# Tuning a nanobody against an ArsR-family regulator

The target, an ArsR-family transcription regulator from Lactobacillaceae: MVSSEEALQEFRETIPIFEVLADERRQQIMIELSQHAQGMTVGELTERMHISQPAVSHQLKTLKERHFVAVEHQGTRNYYRVTFDAPLTQVEHLIHTLKADLELKPYLH

The starting nanobody: EVQLVESGGGLVQAGGSLRLSCVASGIEISKSSMAWYRQPPGNERDWVATIGSDVAYYADSVKGRFTVSRDNAKNTLYLQMNSLEPEDTATYYCWDFKRGIWGQGTLVTVSS

The two are predicted to dock like this:
Amino acid sequence: MVSSEEALQEFRETIPIFEVLADERRQQIMIELSQHAQGMTVGELTERMHISQPAVSHQLKTLKERHFVAVEHQGTRNYYRVTFDAPLTQVEHLIHTLKADLELKPYLH
Amino acid sequence: EVQLVESGGGLVQAGGSLRLSCVASGIEISKSSMAWYRQPPGNERDWVATIGSDVAYYADSVKGRFTVSRDNAKNTLYLQMNSLEPEDTATYYCWDFKRGIWGQGTLVTVSS
Repeated sequence: MVSSEEALQEFRETIPIFEVLADERRQQIMIELSQHAQGMTVGELTERMHISQPAVSHQLKTLKERHFVAVEHQGTRNYYRVTFDAPLTQVEHLIHTLKADLELKPYLH
Repeated sequence: EVQLVESGGGLVQAGGSLRLSCVASGIEISKSSMAWYRQPPGNERDWVATIGSDVAYYADSVKGRFTVSRDNAKNTLYLQMNSLEPEDTATYYCWDFKRGIWGQGTLVTVSS
């Protein structure tokens, strides 16, 4: 029987994923990167954003730490691109856990 | 430094059984939700089974045929596969929920 404590623990561990996705600046960065399969530099992203380059760089650090983007080093330049796989798999798995909890032991309030 | 290494794959006849192993290093599998996924040739990776702290649970396609378990002393995750069918042919991966880490995969081929 999947316990509600176990389901809650997985939910808590996925909260940072939703917090990353909730920020409009990070959403816009993700949209820009998704349209450029070869990736974009911080400078290129900054040209499309209406915030400073240090602010863009800060948002990219957050996205990289949570595995929403990856960086590829080409010569002297760093190209960022969307990777999504890890956060999407964690969210998908949370859904499997929640379904197993609700199916095995009905939830009561 | 964290690694998951799958083994036990191979060629098996339909109706047969196989046990897969996933040896973990750099993490304690007793403290994480661990899962098996599979990727059939030319297809997307699909969830197979998960073992949490207390309970195992399964995709509908494998319920009653597959059993996930772990041996905490050996830091090893297992997938016992019974009544295998050709559609179970895939590369099987173990996966750590907490860190989002995949193993390298082990190929299972089920012949008719």

The site is mostly helical, spanning target E6 to E13 and D85 to A100. The nanobody starts with CDR1, CDR2 and CDR3 all against it, along with framework residues Y37, W47 and W102. Numbering is sequential along each chain and follows no antibody scheme.

Every structure here is computed, and every binding outcome is deduced from those models without any measurement. Each variant is built on and compared with the incumbent, the best design so far.

## G52N

Q: What happens when CDR2's G52 becomes asparagine?

A: The predicted effect is positive, and this variant becomes the incumbent. G52 only grazes target E6, whereas N52 lies against it and forms a hydrogen bond. An amide donor suits a carboxylate, which probably outweighs the loss of binder S53's backbone bond to the same glutamate.

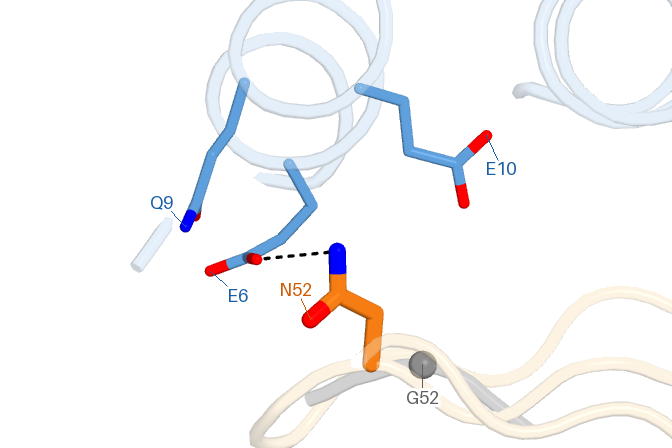
G52N near target E6, Q9 and E10, with the old residue gray, the new one orange and the target's residues blue. Throughout, dashed lines are the polar contacts of just the one model drawn; only those that persist from model to model count as bonds in the text.

## Y58V/K98Q

Q: How does valine at CDR2 position 58 fare with glutamine at CDR3 position 98?

A: The variant is predicted to bind more weakly. Y58 only brushes target A100, and K98 bonds to target Q90 through its backbone, which glutamine could also do. Those contacts do not explain the drop, and the new pose is uncertain.

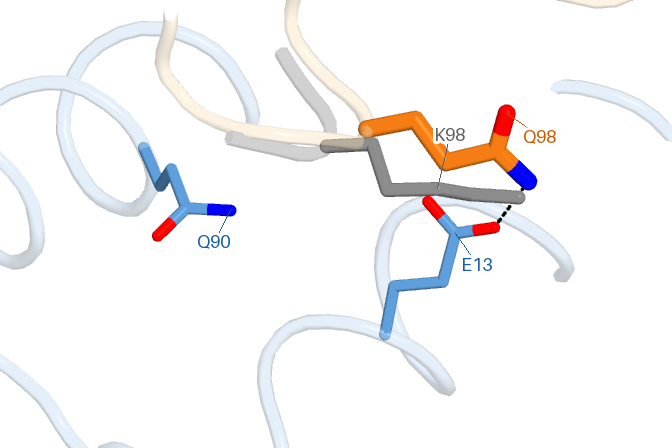
K98Q beside target E13 and Q90.

## K98R

Q: What if K98 becomes arginine?

A: The predicted effect is neutral, so lysine stays. R98 makes a salt bridge with target E13 in place of the backbone bond to target Q90, apparently an even trade.

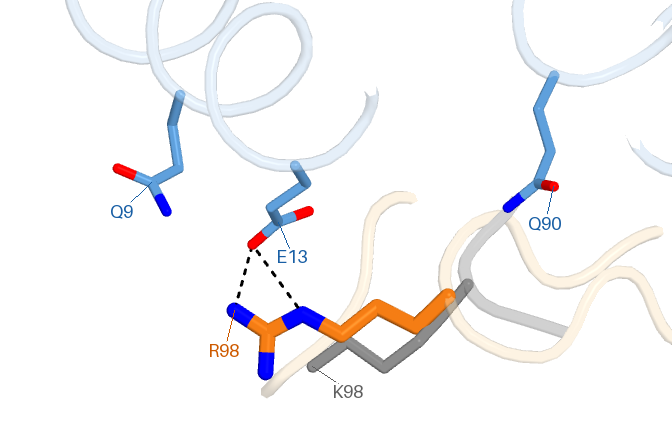
K98R with target Q9, E13 and Q90.

## T50V/Y57F

Q: What comes of removing two CDR2 hydroxyls?

A: The predicted effect is strongly negative, and the model cannot place the binder reliably. In the incumbent, T50 hydrogen-bonds to target H93, and Y57 to target D101 and the backbone of target S3. Valine and phenylalanine keep similar shapes without the polar groups, suggesting that bonding matters at one or both positions.

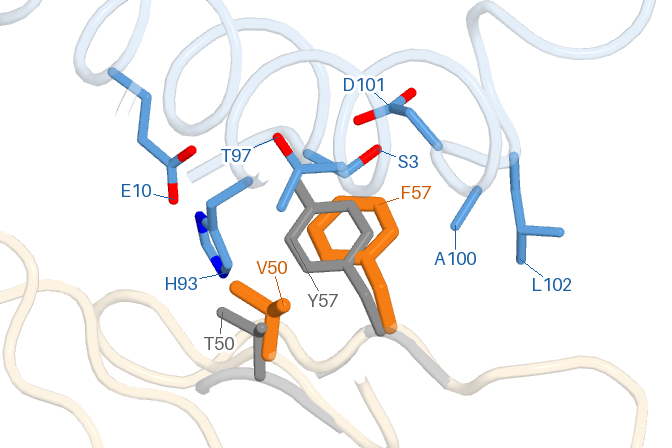
T50V/Y57F laid onto the incumbent's pose, near target S3, H93, T97 and D101.

## N52D/Y58H

Q: How does CDR2 take aspartate at 52 and histidine at 58?

A: Weaker binding is predicted, with a doubtful pose. Aspartate replaces the amide that bonds to target E6 with a negative charge. Repulsion is plausible, though the swap at the lightly engaged Y58 may contribute.

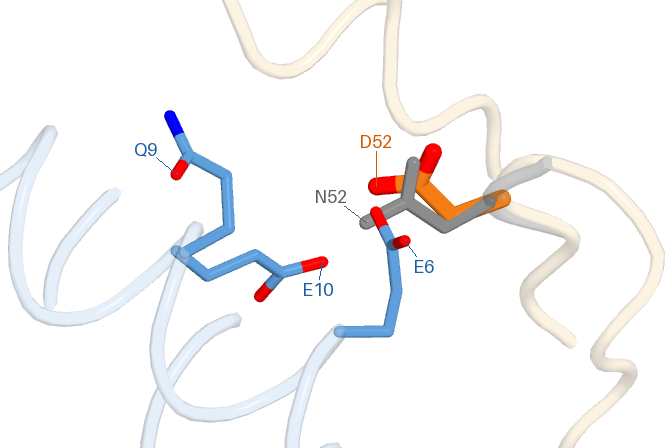
N52D beside target E6, Q9 and E10.

## G100D

Q: What does aspartate do in place of CDR3's G100?

A: The variant is predicted to bind far more weakly, and its placement is unresolved. G100 just reaches target A86 and Q90. Aspartate may be too large here, or its charge may be unwelcome near target D85.

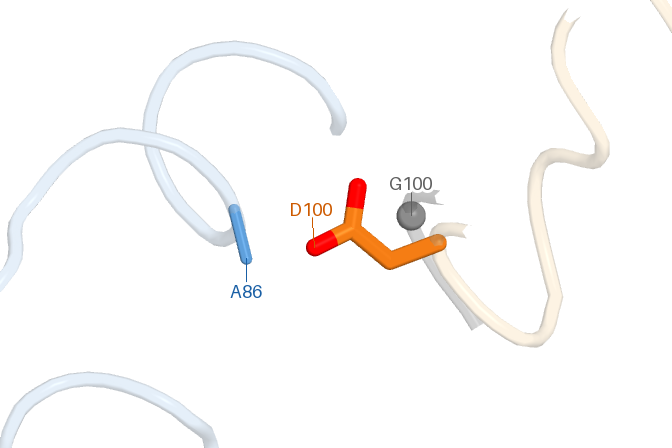
G100D next to target A86.

## F97L/K98Q

Q: What follows from putting leucine and glutamine side by side in CDR3?

A: The predicted effect is negative, with no dependable pose. F97 spreads across target E10, E13, T14, Q90 and H93, a surface leucine may fit less well. K98Q also removes a positive charge, so the cause cannot be isolated.

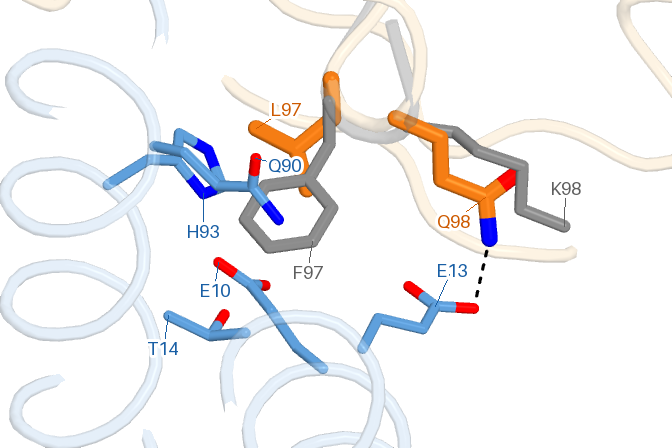
F97L/K98Q among target E10, E13, T14, Q90 and H93.

## N52G/K98G

Q: How do glycines at binder positions 52 and 98 compare?

A: Much weaker binding is predicted, and the arrangement is uncertain. G52 gives up the side-chain bond to target E6, while G98 may loosen the backbone that bonds to target Q90. Both could contribute.

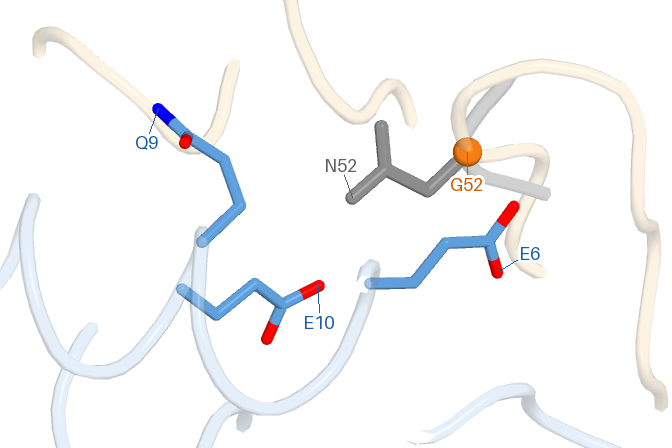
N52G near target E6, Q9 and E10.

## S33N/K98G

Q: What if K98G is paired with asparagine at CDR1 position 33?

A: The predicted effect is negative, and the pose is unsettled. S33 hydrogen-bonds to target E10. Asparagine could too, but its geometry may fit less well, or the glycine may account for the loss.

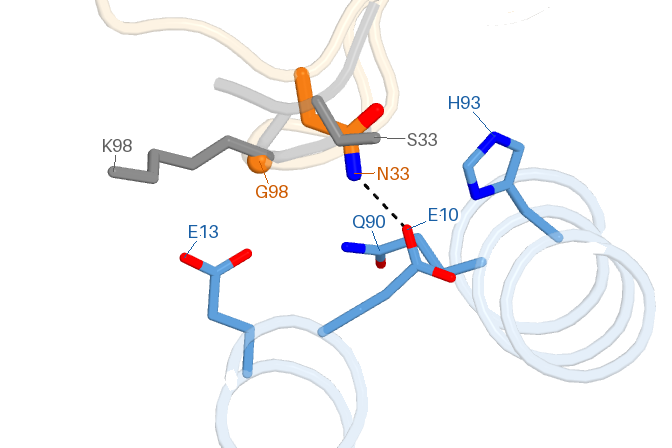
S33N/K98G with target E10, E13, Q90 and H93.

## N52I/Y57H

Q: How does CDR2 respond to isoleucine at 52 and histidine at 57?

A: The variant is predicted to bind much more weakly, without a trustworthy pose. Isoleucine cannot hydrogen-bond to target E6, and histidine is shorter than the tyrosine covering target T97, A100 and D101. Either could be costly.

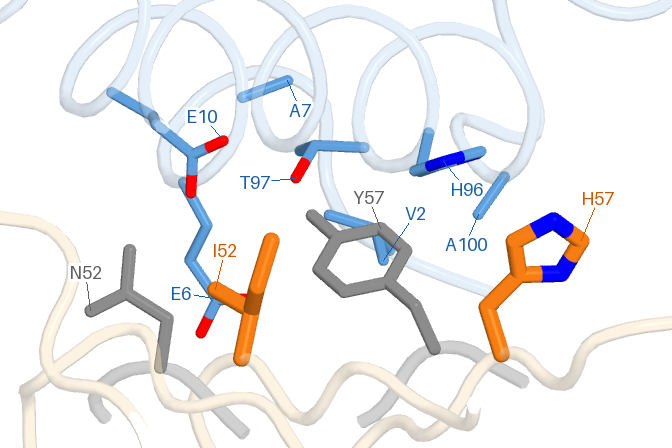
N52I/Y57H near target V2, E6, T97 and A100.

## S33D

Q: What happens with aspartate at CDR1 position 33?

A: The predicted effect is strongly negative. The new pose is unreliable, but S33 bonds to target E10, with target E6 and E13 nearby. Another carboxylate there is probably repelled.

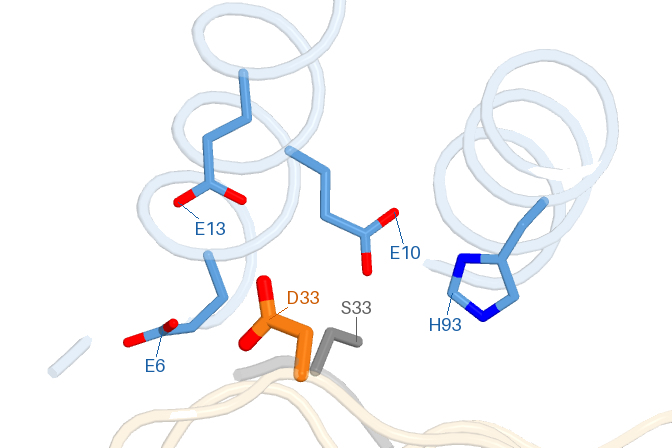
S33D overlaid on the incumbent's pose, with target E6, E10, E13 and H93.

## F97M

Q: How does methionine serve in place of CDR3's F97?

A: Binding is predicted to weaken, and the docking is unclear. A flexible, nonpolar chain may neither reproduce the ring's fit between target E10 and H93 nor offer good hydrogen bonds in exchange.

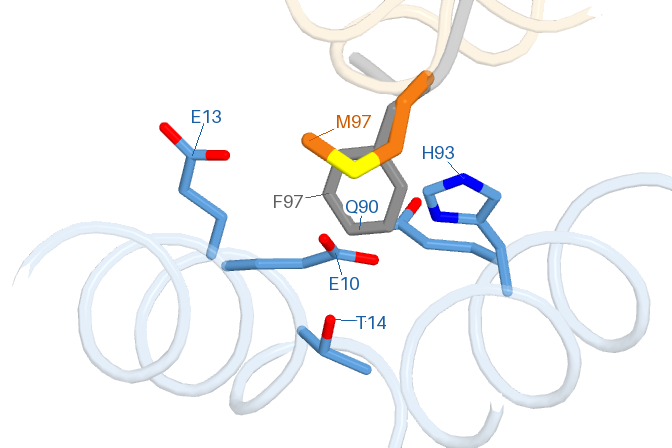
F97M among target E10, E13, T14, Q90 and H93.

## S53D/Y57M

Q: What do aspartate at 53 and methionine at 57 do in CDR2?

A: Far weaker binding is predicted, with the pose in doubt. S53 sits in light contact with target E6, so aspartate may bring like charges together. Methionine also lacks Y57's ring and hydroxyl, and the two effects cannot be separated.

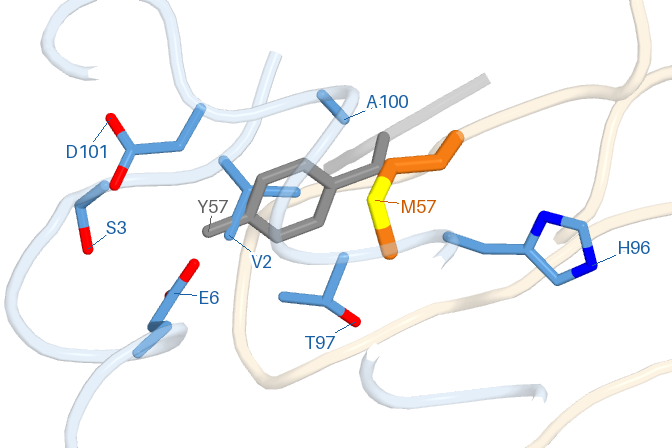
Y57M near target S3, T97, A100 and D101.

## Y57E

Q: What if binder Y57 alone becomes glutamate?

A: The predicted effect is strongly negative, and no clear pose emerges. Glutamate likely loses the ring's contact with target T97 and A100 while pointing an acid toward target D101, tyrosine's hydrogen-bond partner.

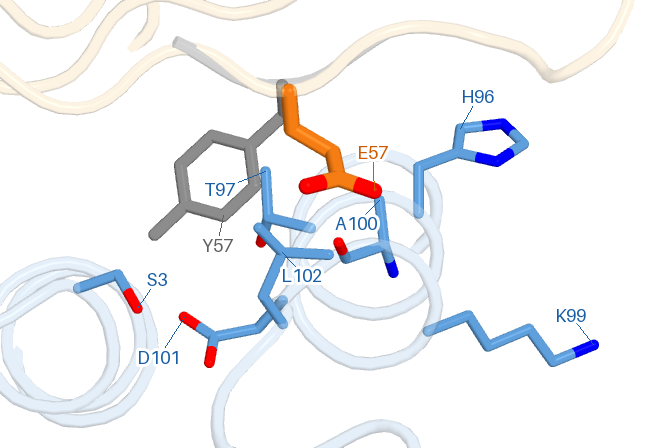
Y57E placed on the incumbent's pose, near target S3, T97, A100 and D101.

## S33R

Q: What does arginine do at CDR1 position 33?

A: The variant is predicted to bind more tightly and becomes the incumbent. Serine reaches just target E10, whereas R33 forms salt bridges with target E6, E10 and E13 and rests against target H93. Together with S33D, this suggests that charge matters here. Binder Y57 also shifts, bonding to target T97 and releasing target S3.

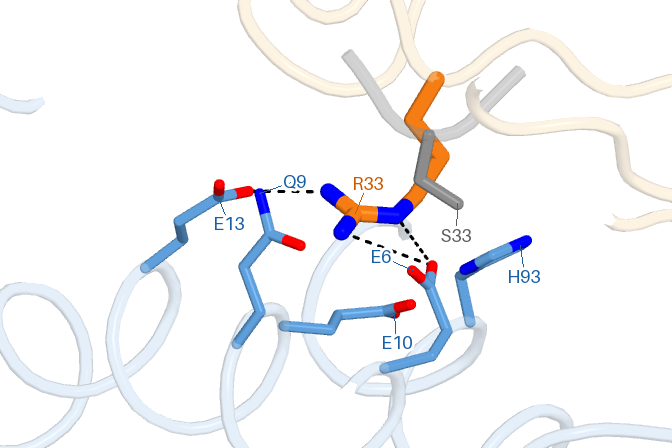
S33R with target E6, E10, E13 and H93.

## Y57W/F97N

Q: How does tryptophan at CDR2 position 57 combine with asparagine at CDR3 position 97?

A: The predicted effect is positive, and both swaps join the incumbent. W57 keeps tyrosine's contacts with target V2, T97 and A100, including the T97 hydrogen bond, and extends to target E6 and H93. N97 trades phenylalanine's packing against target E10 for a hydrogen bond, retaining the backbone bond to target Q90. Broader coverage and a better polar match may both help, but neither swap is tested alone.

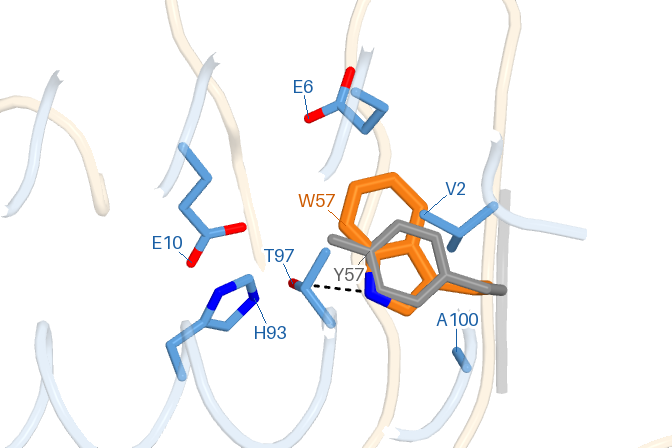
Y57W amid target V2, E6, H93, T97 and A100.

## W57Y/N97Y

Q: What if binder positions 57 and 97 both hold tyrosine?

A: This variant is predicted to bind more weakly. Y57 falls short of target E6 and H93. Y97 gains a hydrogen bond to target T14 but drops the one to target E10, and binder K98 loses its backbone bond to target Q90. The new bond apparently does not repay these losses.

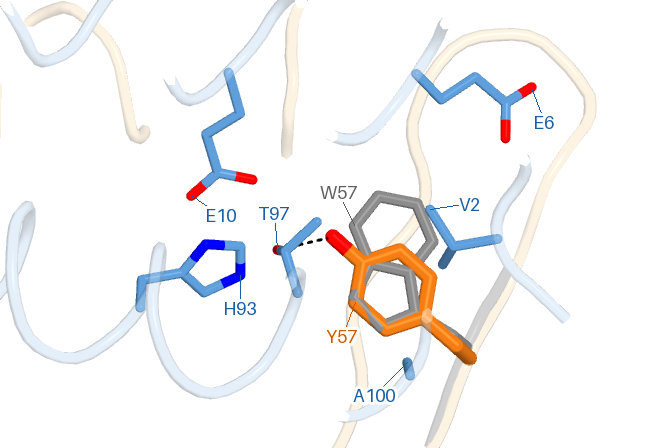
W57Y amid target V2, E6, H93, T97 and A100.

## V55I

Q: What comes of lengthening CDR2's V55 to isoleucine?

A: Predicted binding is about the same, so valine stays. V55 skims target M1, and I55 also reaches target V2 and S3, probably too lightly to matter.

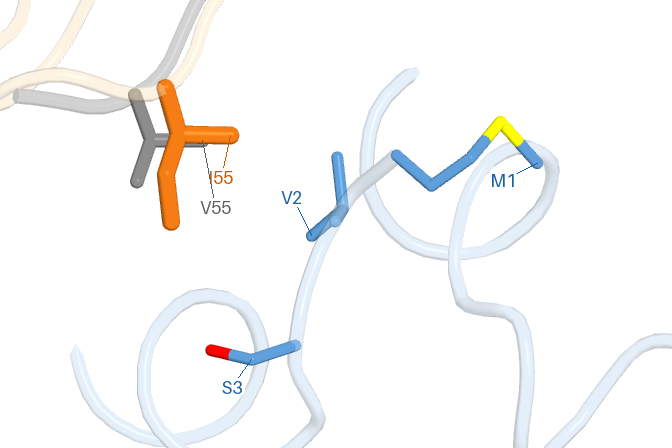
V55I beside target M1, V2 and S3.

## G100A

Q: How does alanine fare at CDR3 position 100?

A: The predicted effect is neutral, and glycine is kept. The methyl group settles against target Q90, but binder K98's bond to that residue and binder Y37's contact with target H93 disappear. The gain and losses may cancel.

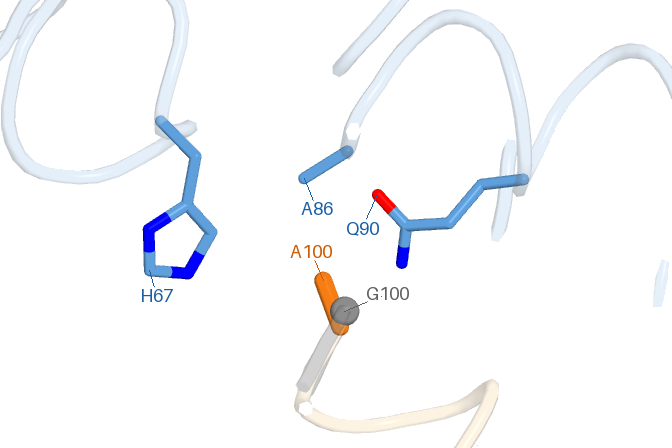
G100A near target H67, A86 and Q90.

## What this target wants

The best design carries S33R/G52N/Y57W/F97N: EVQLVESGGGLVQAGGSLRLSCVASGIEISKSRMAWYRQPPGNERDWVATINSDVAWYADSVKGRFTVSRDNAKNTLYLQMNSLEPEDTATYYCWDNKRGIWGQGTLVTVSS

It is predicted to bind far more tightly than the start, with moderate confidence in the modelled interface.

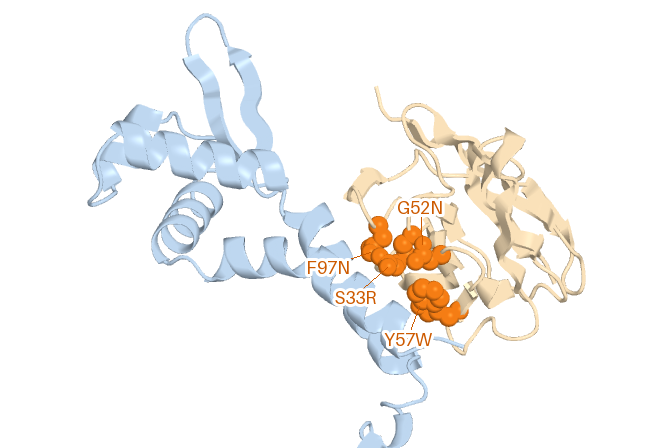
The final complex, with the target pale blue, the binder pale orange and side chains that differ from the start as orange spheres.

The predictions favor positive charge and hydrogen-bond donors facing target E6, E10 and E13. Binder R33 bridges these acids and N52 bonds to E6, and each helps as a single swap. Binder N97 bonds to target E10, though its benefit is seen only alongside W57.

Along the target's other helix, they favor a large aromatic that can hydrogen-bond at binder position 57, covering target H93, T97 and A100. Binder T50 keeps its hydroxyl bonded to target H93. Binder Y37, W47, W95 and W102 supply further aromatic contact from target D85 to H96, although they are never varied.

Acidic swaps are the clearest thing to avoid: they are predicted to be very costly on their own at binder positions 33, 57 and 100, and they appear in weaker pairs at 52 and 53. Conservative swaps at binder positions 55, 98 and 100 are tolerated, but their extra contacts bring no predicted gain.